Target, holo-[acyl-carrier-protein] synthase (Terrabacteria group): MEVGIDVIEIDRIQQTLERFGDRFLRRVYTERERERYGRRPAELAARFAAKEAVMKALGTGVRGIRWRDIEVLPNRRGKPIVVLHDTAAARAAHLGLTHFSISLTHSRSVAMAVVVATKRAPMDGEADGS

Starting antibody Fv, numbered sequentially along each chain: VH: QVQLQESGPGLVKPSETLSLTCTVSGFSVKDYLWHWVRQAPGKGLEWLGVISFNGDTAYNTPFTSRLTISVDTSKNQFSLKLSSVTAADTAVYYCARSDSSAFDHWGQGTLVTVSS VL: EIVLTQSPDFQSVTPKEKVTITCRASQSVVYALHWYQQKPDQSPKLLIKHASTLESGIPSRFSGSGSGTDFTLTINSLEAEDAATYYCQQSFLVPATFGQGTKLEIK

Here is the predicted structure of the unmutated complex.
């Protein structure tokens, strides 16, 4: 079992958007994330924290894994689900990590994410997003 | 134009090592993930493994002891070595690029026959 | 490993008709499901990525839908050139896996 947690100030994300605009969004977020959250700084901040939390659970930080390779989207019930692509998927497979559970929250000023990654086959909860 | 091209011997003897190279043009191998996929005659597609430019690899479970994928960034190439081959390894071997997990570019494929 | 089961295995179809191919995953792959077309003696060609996103350069008669475990590829008005084998592929878990394929022929 691996765990990652991250906290980020929403104003930091807002300032980065003001300075770099679409370049920042395309570097960090997938097309689906940008379509859904691109105008919502608090949601962008929560997803940024989620991507950092996943990188921590994978033991790499930002090195060797692209931000866009960690996608966080809601299932039909609105629960955030982690989908790993490319370099992130390769790293998770190398570590034998097969299930990622994530929770996001934010206040007025900060966003936070926690990730639990496990090696075991899913029990009864994996189909909840289907 | 983007191209992936497989090269290597088309005939390999049983128990020897199958060795293939994929040459990439139009893109740097540093920018994407690179895969090997094979297809036995008349059969479906089977994913073999992936490599990143950092050298991180993941292999399909049946191949973990026999398969090595490597990348040469100076030549813009990545390669496959499959040791201890049998007739069951006869297939068309494809190299492929992934972007956001979809295989958006494929080589033309090369048939490798394992026979005495 | 995630098993993908396509249906049907084979279908003989009339030009201009609507064709539906299904792919069912043994567990949820969320949206990480992709569709490929393979013509005889050719490499696979990406049609649909992430369940429903049409790849650039692919005719609009192709569409994809679904999430979780049940996915559908639709060809709205079949053309003769669409005779091929179609594969679904999941990228949610390593190893990546493919469906067994669906062969379409023209009547």
């Amino acid at each position: 079992m691996e765990v990652g947690i991250d906290v980020i100030e929403i104003d930091r994300i807002q300032q980065t958007l003001e300075r770099f605009g679409d370049r920042f969004l395309r570097r960090v977020y997938t097309e689906r994330e940008r379509e859904r959250y691109g105008r919502r700084p608090a949601e962008l901040a929560a997803r940024f924290a989620a991507k950092e939390a996943v990188m921590k659970a994978l033991g790499t930080g930002v090195r060797g894994i692209r931000w866009r390779d960690i996608e966080v989207l809601p299932n039909r019930r609105g629960k955030p689900i982690v989908v790993l692509h490319d370099t992130a998927a390769a790293r998770a497979a190398h570590l034998g990590l097969t299930h990622f559970s994530i929770s996001l929250t934010h206040s007025r000023s900060v966003a936070m994410a926690v990730v639990v990654a496990t090696k075991r086959a899913p029990m009864d909860g994996e189909a909840d997003g289907s | 134009q983007v191209q992936l091209q497989e090269s290597g011997p088309g005939l390999v003897k049983p128990s020897e090592t199958l060795s293939l190279t994929c040459t990439v043009s139009g893109f740097s191998v540093k920018d994407y993930l690179w895969h090997w996929v094979r297809q036995a005659p008349g059969k479906g597609l089977e994913w073999l493994g992936v490599i990143s430019f950092n050298g991180d690899t993941a292999y399909n479970t049946p191949f973990t002891s026999r398969l090595t994928i490597s990348v040469d960034t100076s030549k813009n190439q990545f390669s496959l070595k499959l040791s201890s081959v049998t007739a069951a390894d006869t297939a068309v071997y494809y190299c492929a690029r992934s972007d956001s997990s979809a295989f958006d570019h494929w080589g033309q494929g090369t048939l490798v026959t394992v026979s005495s | 490993e995630i098993v993908l089961t396509q249906s049907p295995d084979f279908q003989s179809v009339t030009p201009k008709e609507k064709v539906t191919i299904t792919c069912r995953a043994s567990q949820s792959v969320v949206y990480a499901l992709h569709w490929y077309q393979q013509k005889p003696d050719q490499s696979p060609k990406l049609l649909i990525k992430h369940a429903s996103t049409l790849e650039s350069g692919i005719p609009s008669r192709f569409s994809g839908s679904g999430s979780g475990t049940d996915f559908t590829l639709t060809i709205n008005s079949l053309e003769a050139e669409d005779a091929a084998t179609y594969y679904c592929q999941q990228s949610f878990l390593v190893p990546a896996t493919f469906g067994q394929g669906t062969k379409l022929e023209i009547k």

All structures and outcomes here were computed, and none was measured experimentally.

## Round 1: heavy-chain Ser52

Heavy-chain Ser52→Asp changed a CDR-H2 residue that only grazed target Thr87. The variant was predicted to be a far worse binder than the starting design, which remained the template. It could not be placed reliably on the target, so a poor fit for the larger, charged side chain was only a possible explanation.

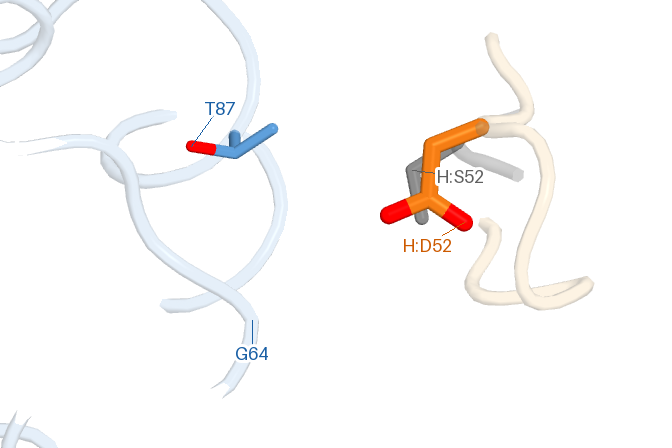
Heavy-chain Ser52→Asp overlaid on the template's pose, with the old side chain gray, the new one orange and target Gly64 and Thr87 blue. Here and below, any dashes link polar atoms that lie close in one sampled model; the text follows the consensus of the predictions, so the two can differ.

## Round 2: light-chain Val30 and Ser91

Light-chain Val30→Thr + Ser91→Gly replaced a CDR-L1 valine lying against target Ile81 and Val83 and a CDR-L3 serine brushing target Leu84. The computed verdict was strongly detrimental. No dependable pose emerged. A hydroxyl may have suited the hydrophobic strand poorly, or glycine may have loosened the loop.

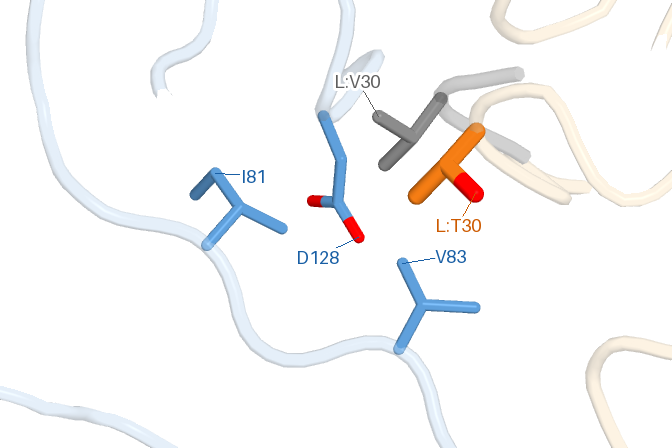
Light-chain Val30→Thr with target Ile81, Val83 and Asp128.

## Round 3: heavy-chain Asp56

Heavy-chain Asp56→Gln neutralized a CDR-H2 residue that formed a salt bridge with target Arg91. Set against the template, its predicted binding was inferior. The pose was uncertain, but losing the attraction to arginine was a plausible cost.

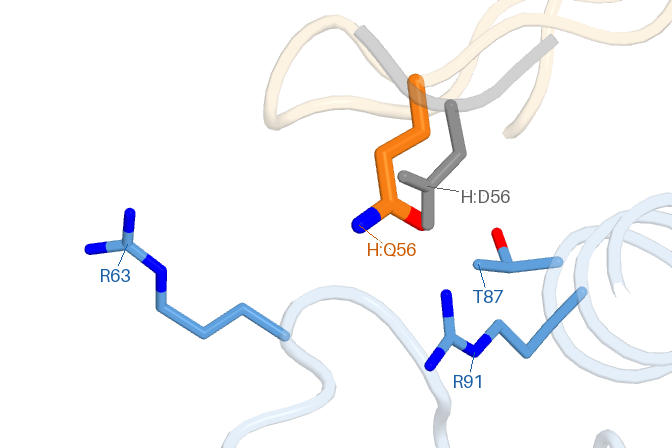
Heavy-chain Asp56→Gln with target Arg63, Thr87 and Arg91.

## Round 4: heavy-chain Asp56 and light-chain Ser28

Heavy-chain Asp56→Ala + light-chain Ser28→Asn changed the same aspartate and a CDR-L1 serine skimming target Glu126, Ala127 and Ser130. Predicted binding went down. The new contacts were unresolved; the missing charge may again have mattered, although neither substitution was tested alone.

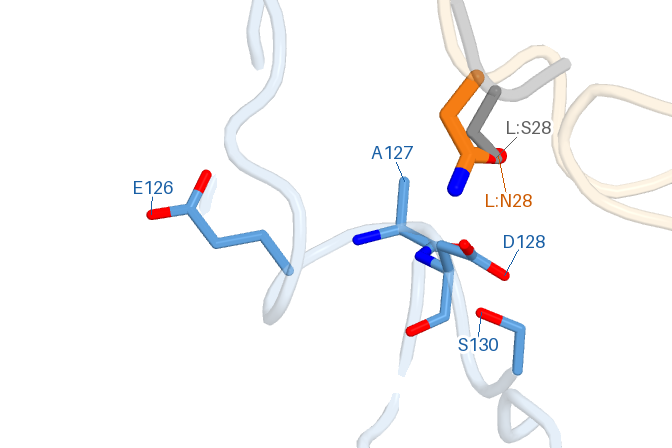
Light-chain Ser28→Asn with target Glu126, Ala127, Asp128 and Ser130.

## Round 5: light-chain Tyr31

Light-chain Tyr31→Gln replaced a CDR-L1 tyrosine resting against target Arg32. Per the model, binding moved sharply downward from the template. No trustworthy pose was found, and the smaller, flexible glutamine probably could not reproduce tyrosine's fit.

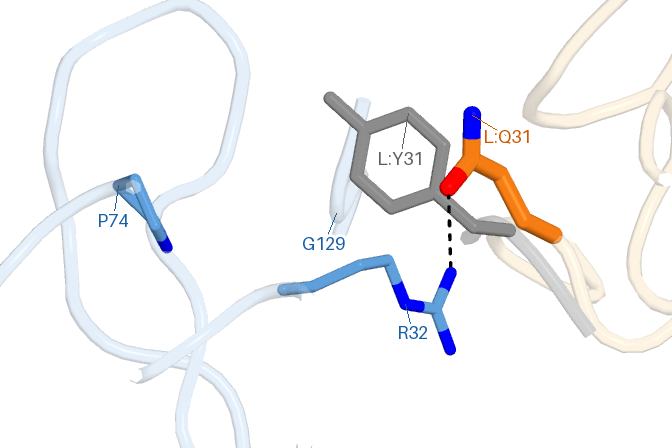
Light-chain Tyr31→Gln with target Arg32, Pro74 and Gly129.

## Round 6: light-chain Tyr31

Light-chain Tyr31→Phe kept the ring beside target Arg32 and removed only the hydroxyl. In this binder, the substitution greatly reduced predicted binding. Placement was again uncertain. An aromatic ring alone was apparently insufficient, though the template's contacts did not explain why the hydroxyl would matter.

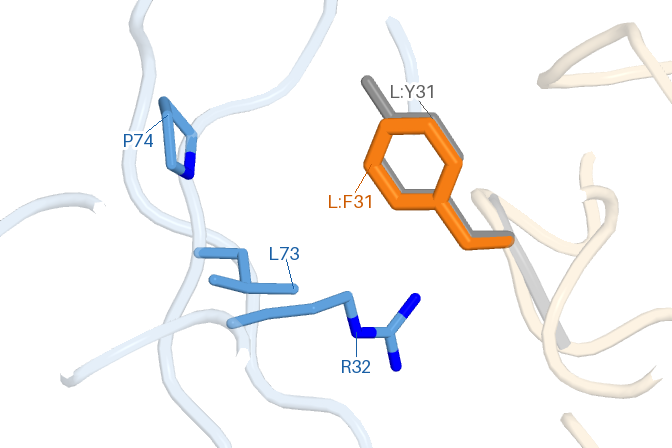
Light-chain Tyr31→Phe with target Arg32, Leu73 and Pro74.

## Round 7: heavy-chain Ser101 and light-chain Ser28

Heavy-chain Ser101→Ala + light-chain Ser28→Asn altered two serines. The first, in CDR-H3, hydrogen-bonded to target His85 and made a backbone hydrogen bond to target Asp86; the second skimmed the target's C-terminal tail. The variant was predicted to be a far worse binder than the template. It had no reliable pose. Loss of the His85 bond was a plausible cause, but the asparagine could also have contributed.

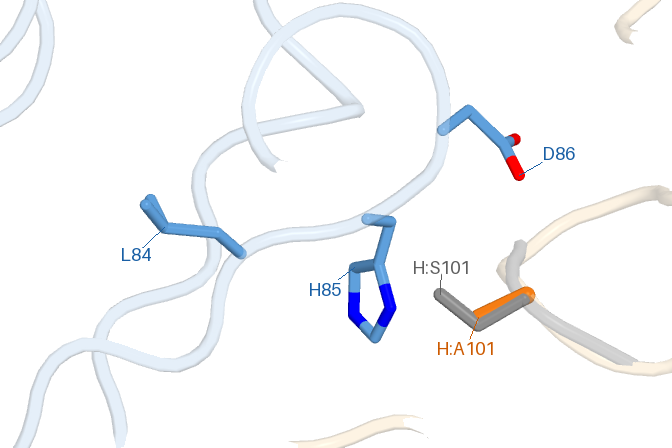
Heavy-chain Ser101→Ala overlaid on the template's pose, with target Leu84, His85 and Asp86.

## Round 8: heavy-chain Ser98 and light-chain His50

Heavy-chain Ser98→His + light-chain His50→Gln changed residues with marginal contacts, the CDR-H3 serine to target Asp86 and the CDR-L2 histidine to target Arg32 and His85. The pair was judged detrimental to predicted binding, leaving the starting design as the template. Without a dependable pose, the cause stayed unclear.

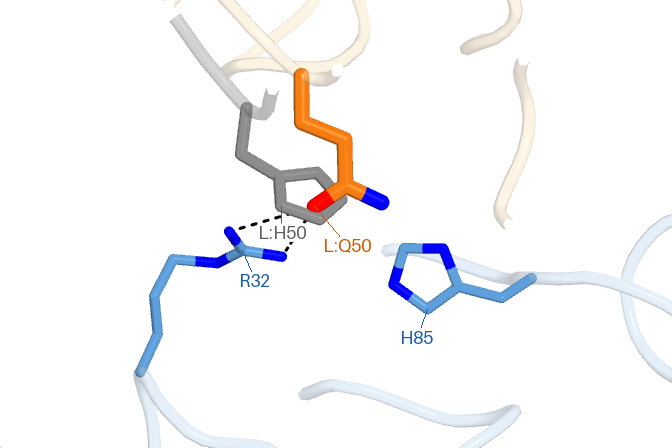
Light-chain His50→Gln with target Arg32 and His85.

## Round 9: light-chain Val30

Light-chain Val30→Phe enlarged the side chain lying on target Ile81 and Val83. Set against the template, its predicted binding was far superior, and it became the new template. The phenylalanine contacted target Asn75 and Ile81, while heavy-chain Asp56 gained contact with target Ala90. The broad ring probably covered these strand residues better than valine could.

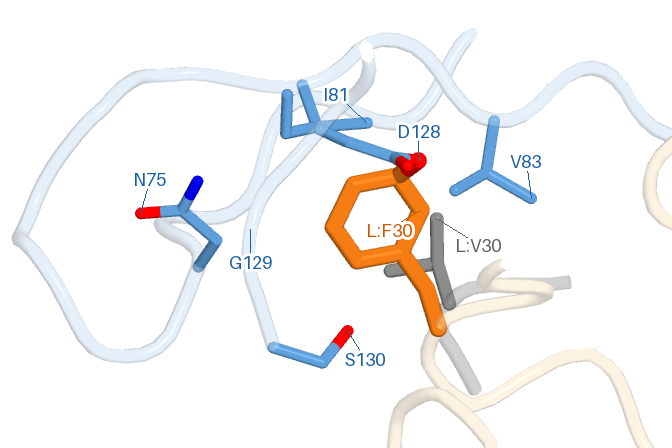
Light-chain Val30→Phe with target Asn75, Ile81 and Val83.

## Round 10: heavy-chain Leu33

Heavy-chain Leu33→Phe enlarged a CDR-H1 residue touching target Asp86, Thr87 and Ala90. Predicted binding went down. The ring kept Asp86 and Thr87 but lost Ala90, and heavy-chain Asp56 lost its packing against target Ala90, Arg91 and His94. The bulk may have held CDR-H2 away from this helix.

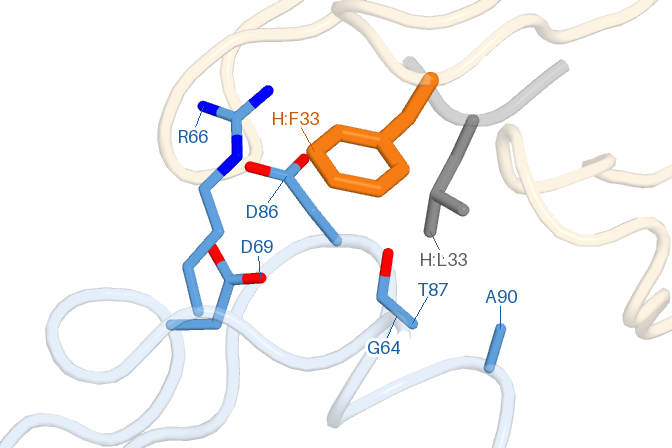
Heavy-chain Leu33→Phe with target Asp86, Thr87 and Ala90.

## Round 11: heavy-chain Asp56

Heavy-chain Asp56→Asn replaced the aspartate lying against target Ala90, Arg91 and His94 with an amide of similar shape. Per the model, binding moved downward. Asparagine still touched those residues but lacked the salt bridge to Arg91, suggesting that the charge itself contributed.

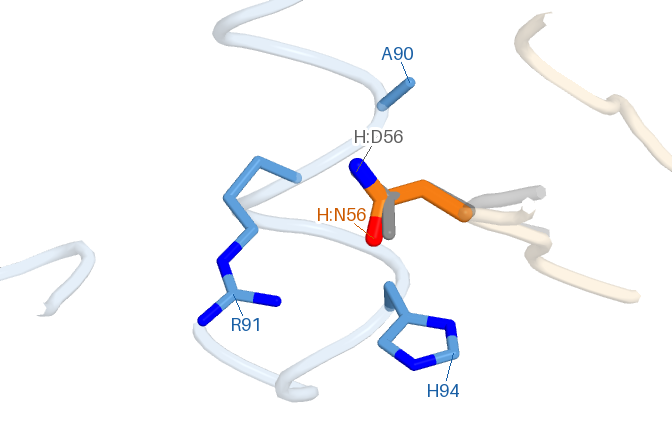
Heavy-chain Asp56→Asn with target Ala90, Arg91 and His94.

## Round 12: light-chain Phe30

Light-chain Phe30→Gln removed the ring covering target Asn75 and Ile81. In this binder, the substitution greatly reduced predicted binding. The complex could not be modelled with confidence. As with threonine in round 2, a polar side chain was probably a poor partner for Ile81.

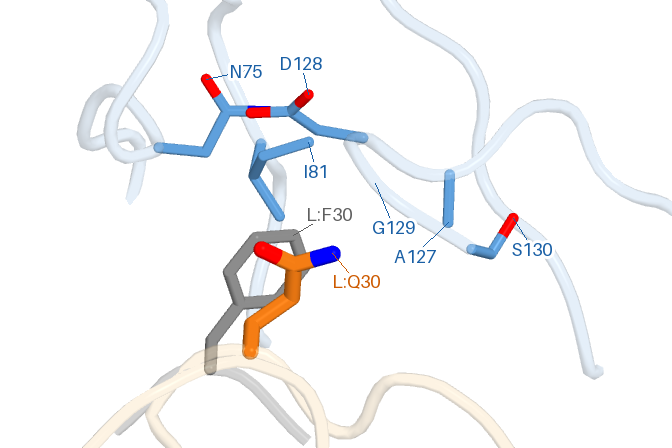
Light-chain Phe30→Gln with target Asn75, Ile81 and Ala127 to Ser130.

## Round 13: heavy-chain Asp56 and Ala58

Heavy-chain Asp56→Ile + Ala58→Phe replaced the salt-bridge partner of target Arg91 and a CDR-H2 alanine touching target Ala93. The variant was predicted to be about as good a binder as the template, which was retained.

Isoleucine contacted only target Ala90, phenylalanine stayed on Ala93, and heavy-chain Thr57 lost its backbone hydrogen bond to target His94. Meanwhile, heavy-chain Asn54 gained a hydrogen bond to the backbone of target Arg63, and light-chain Phe92 and Val94 reached target Val83 and Ala89, respectively. These gains may have offset the lost salt bridge.

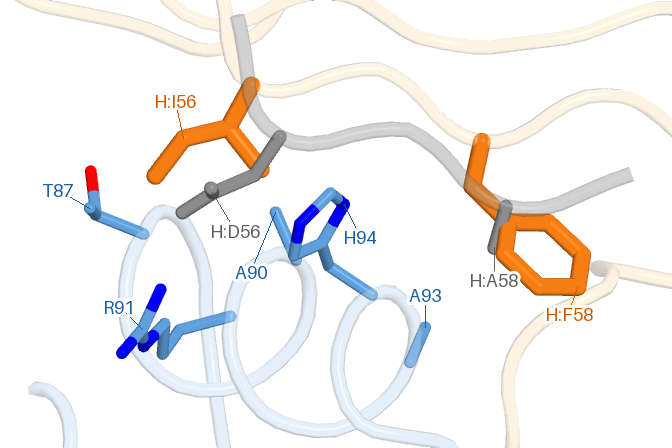
Heavy-chain Asp56→Ile + Ala58→Phe with target Ala90, Arg91, Ala93 and His94.

## Round 14: heavy-chain Asp56

Heavy-chain Asp56→Thr put a neutral, β-branched residue where aspartate met target Ala90, Arg91 and His94. The computed verdict was strongly detrimental. Threonine kept only His94, and heavy-chain Leu33 lost target Ala90, although light-chain Phe92 gained target Val83. Losing both charge and helix packing probably made this costlier than asparagine.

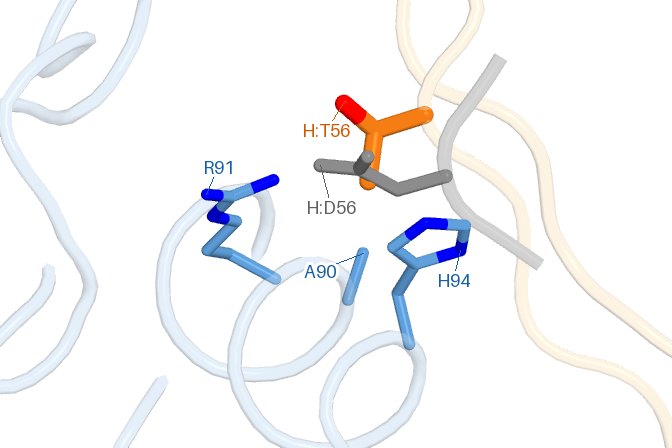
Heavy-chain Asp56→Thr with target Ala90, Arg91 and His94.

## Round 15: heavy-chain Leu33 and Asn54

Heavy-chain Leu33→Val + Asn54→Lys shortened the residue on target Asp86, Thr87 and Ala90 and replaced a CDR-H2 asparagine grazing target Arg63 and Gly64. Set against the template, the pair's predicted binding was far superior, and both substitutions were carried forward.

Valine kept Asp86 and Thr87, lysine lay against Gly64, and heavy-chain Ser98 gained a hydrogen bond to target Asp86. Valine may have let CDR-H3 settle closer, or lysine may have reached the target loop better; their effects were not separated.

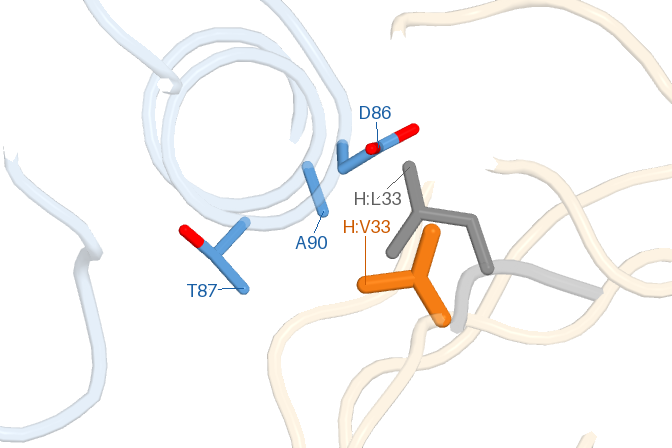
Heavy-chain Leu33→Val with target Asp86, Thr87 and Ala90.

## Round 16: heavy-chain Ala58

Heavy-chain Ala58→Ile enlarged the residue touching target Ala93. Predicted binding went down, and the template was kept. Isoleucine also reached target His94, but heavy-chain Asp56 lost its salt bridge and its packing against target Ala90 and Arg91. The branched side chain probably displaced a more valuable neighbour.

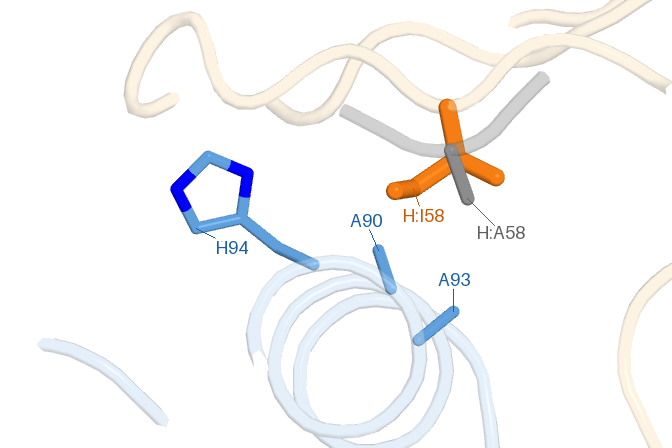
Heavy-chain Ala58→Ile with target Ala90, Ala93 and His94.

## What the predictions favored

The best design came from round 15 and carried light-chain Val30→Phe + heavy-chain Leu33→Val + heavy-chain Asn54→Lys. It had a confidently modelled interface and was predicted to bind far better than the start.

Its sequence: VH: QVQLQESGPGLVKPSETLSLTCTVSGFSVKDYVWHWVRQAPGKGLEWLGVISFKGDTAYNTPFTSRLTISVDTSKNQFSLKLSSVTAADTAVYYCARSDSSAFDHWGQGTLVTVSS VL: EIVLTQSPDFQSVTPKEKVTITCRASQSVFYALHWYQQKPDQSPKLLIKHASTLESGIPSRFSGSGSGTDFTLTINSLEAEDAATYYCQQSFLVPATFGQGTKLEIK

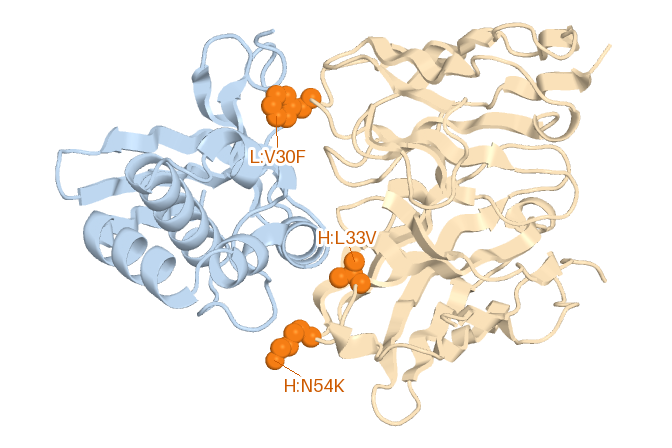
The final complex, with the target pale blue, the binder pale orange and side chains differing from the start as orange spheres.

On the light chain, the predictions favored a large hydrophobic ring at position 30, where phenylalanine finally spanned target Leu73, Pro74, Asn75, Ile81 and Val83. They also favored tyrosine at 31, although light-chain His50 was the residue engaging target Arg32 in the final model.

On the heavy chain, they favored aspartate at 56 opposite target Arg91, with a small alanine at 58, and valine at 33 together with lysine at 54. Heavy-chain Ser98, Ser100 and Ser101 supplied hydrogen bonds to the target's His85–Asp86 loop, suggesting that small polar residues suited it.

The predictions argued against polar residues at light-chain 30, replacing light-chain Tyr31, aspartate at heavy-chain 52, and neutralizing heavy-chain Asp56 without compensating contacts. They also disfavored phenylalanine at heavy-chain 33 and isoleucine at heavy-chain 58, where added bulk appeared to loosen that aspartate's hold on the target helix.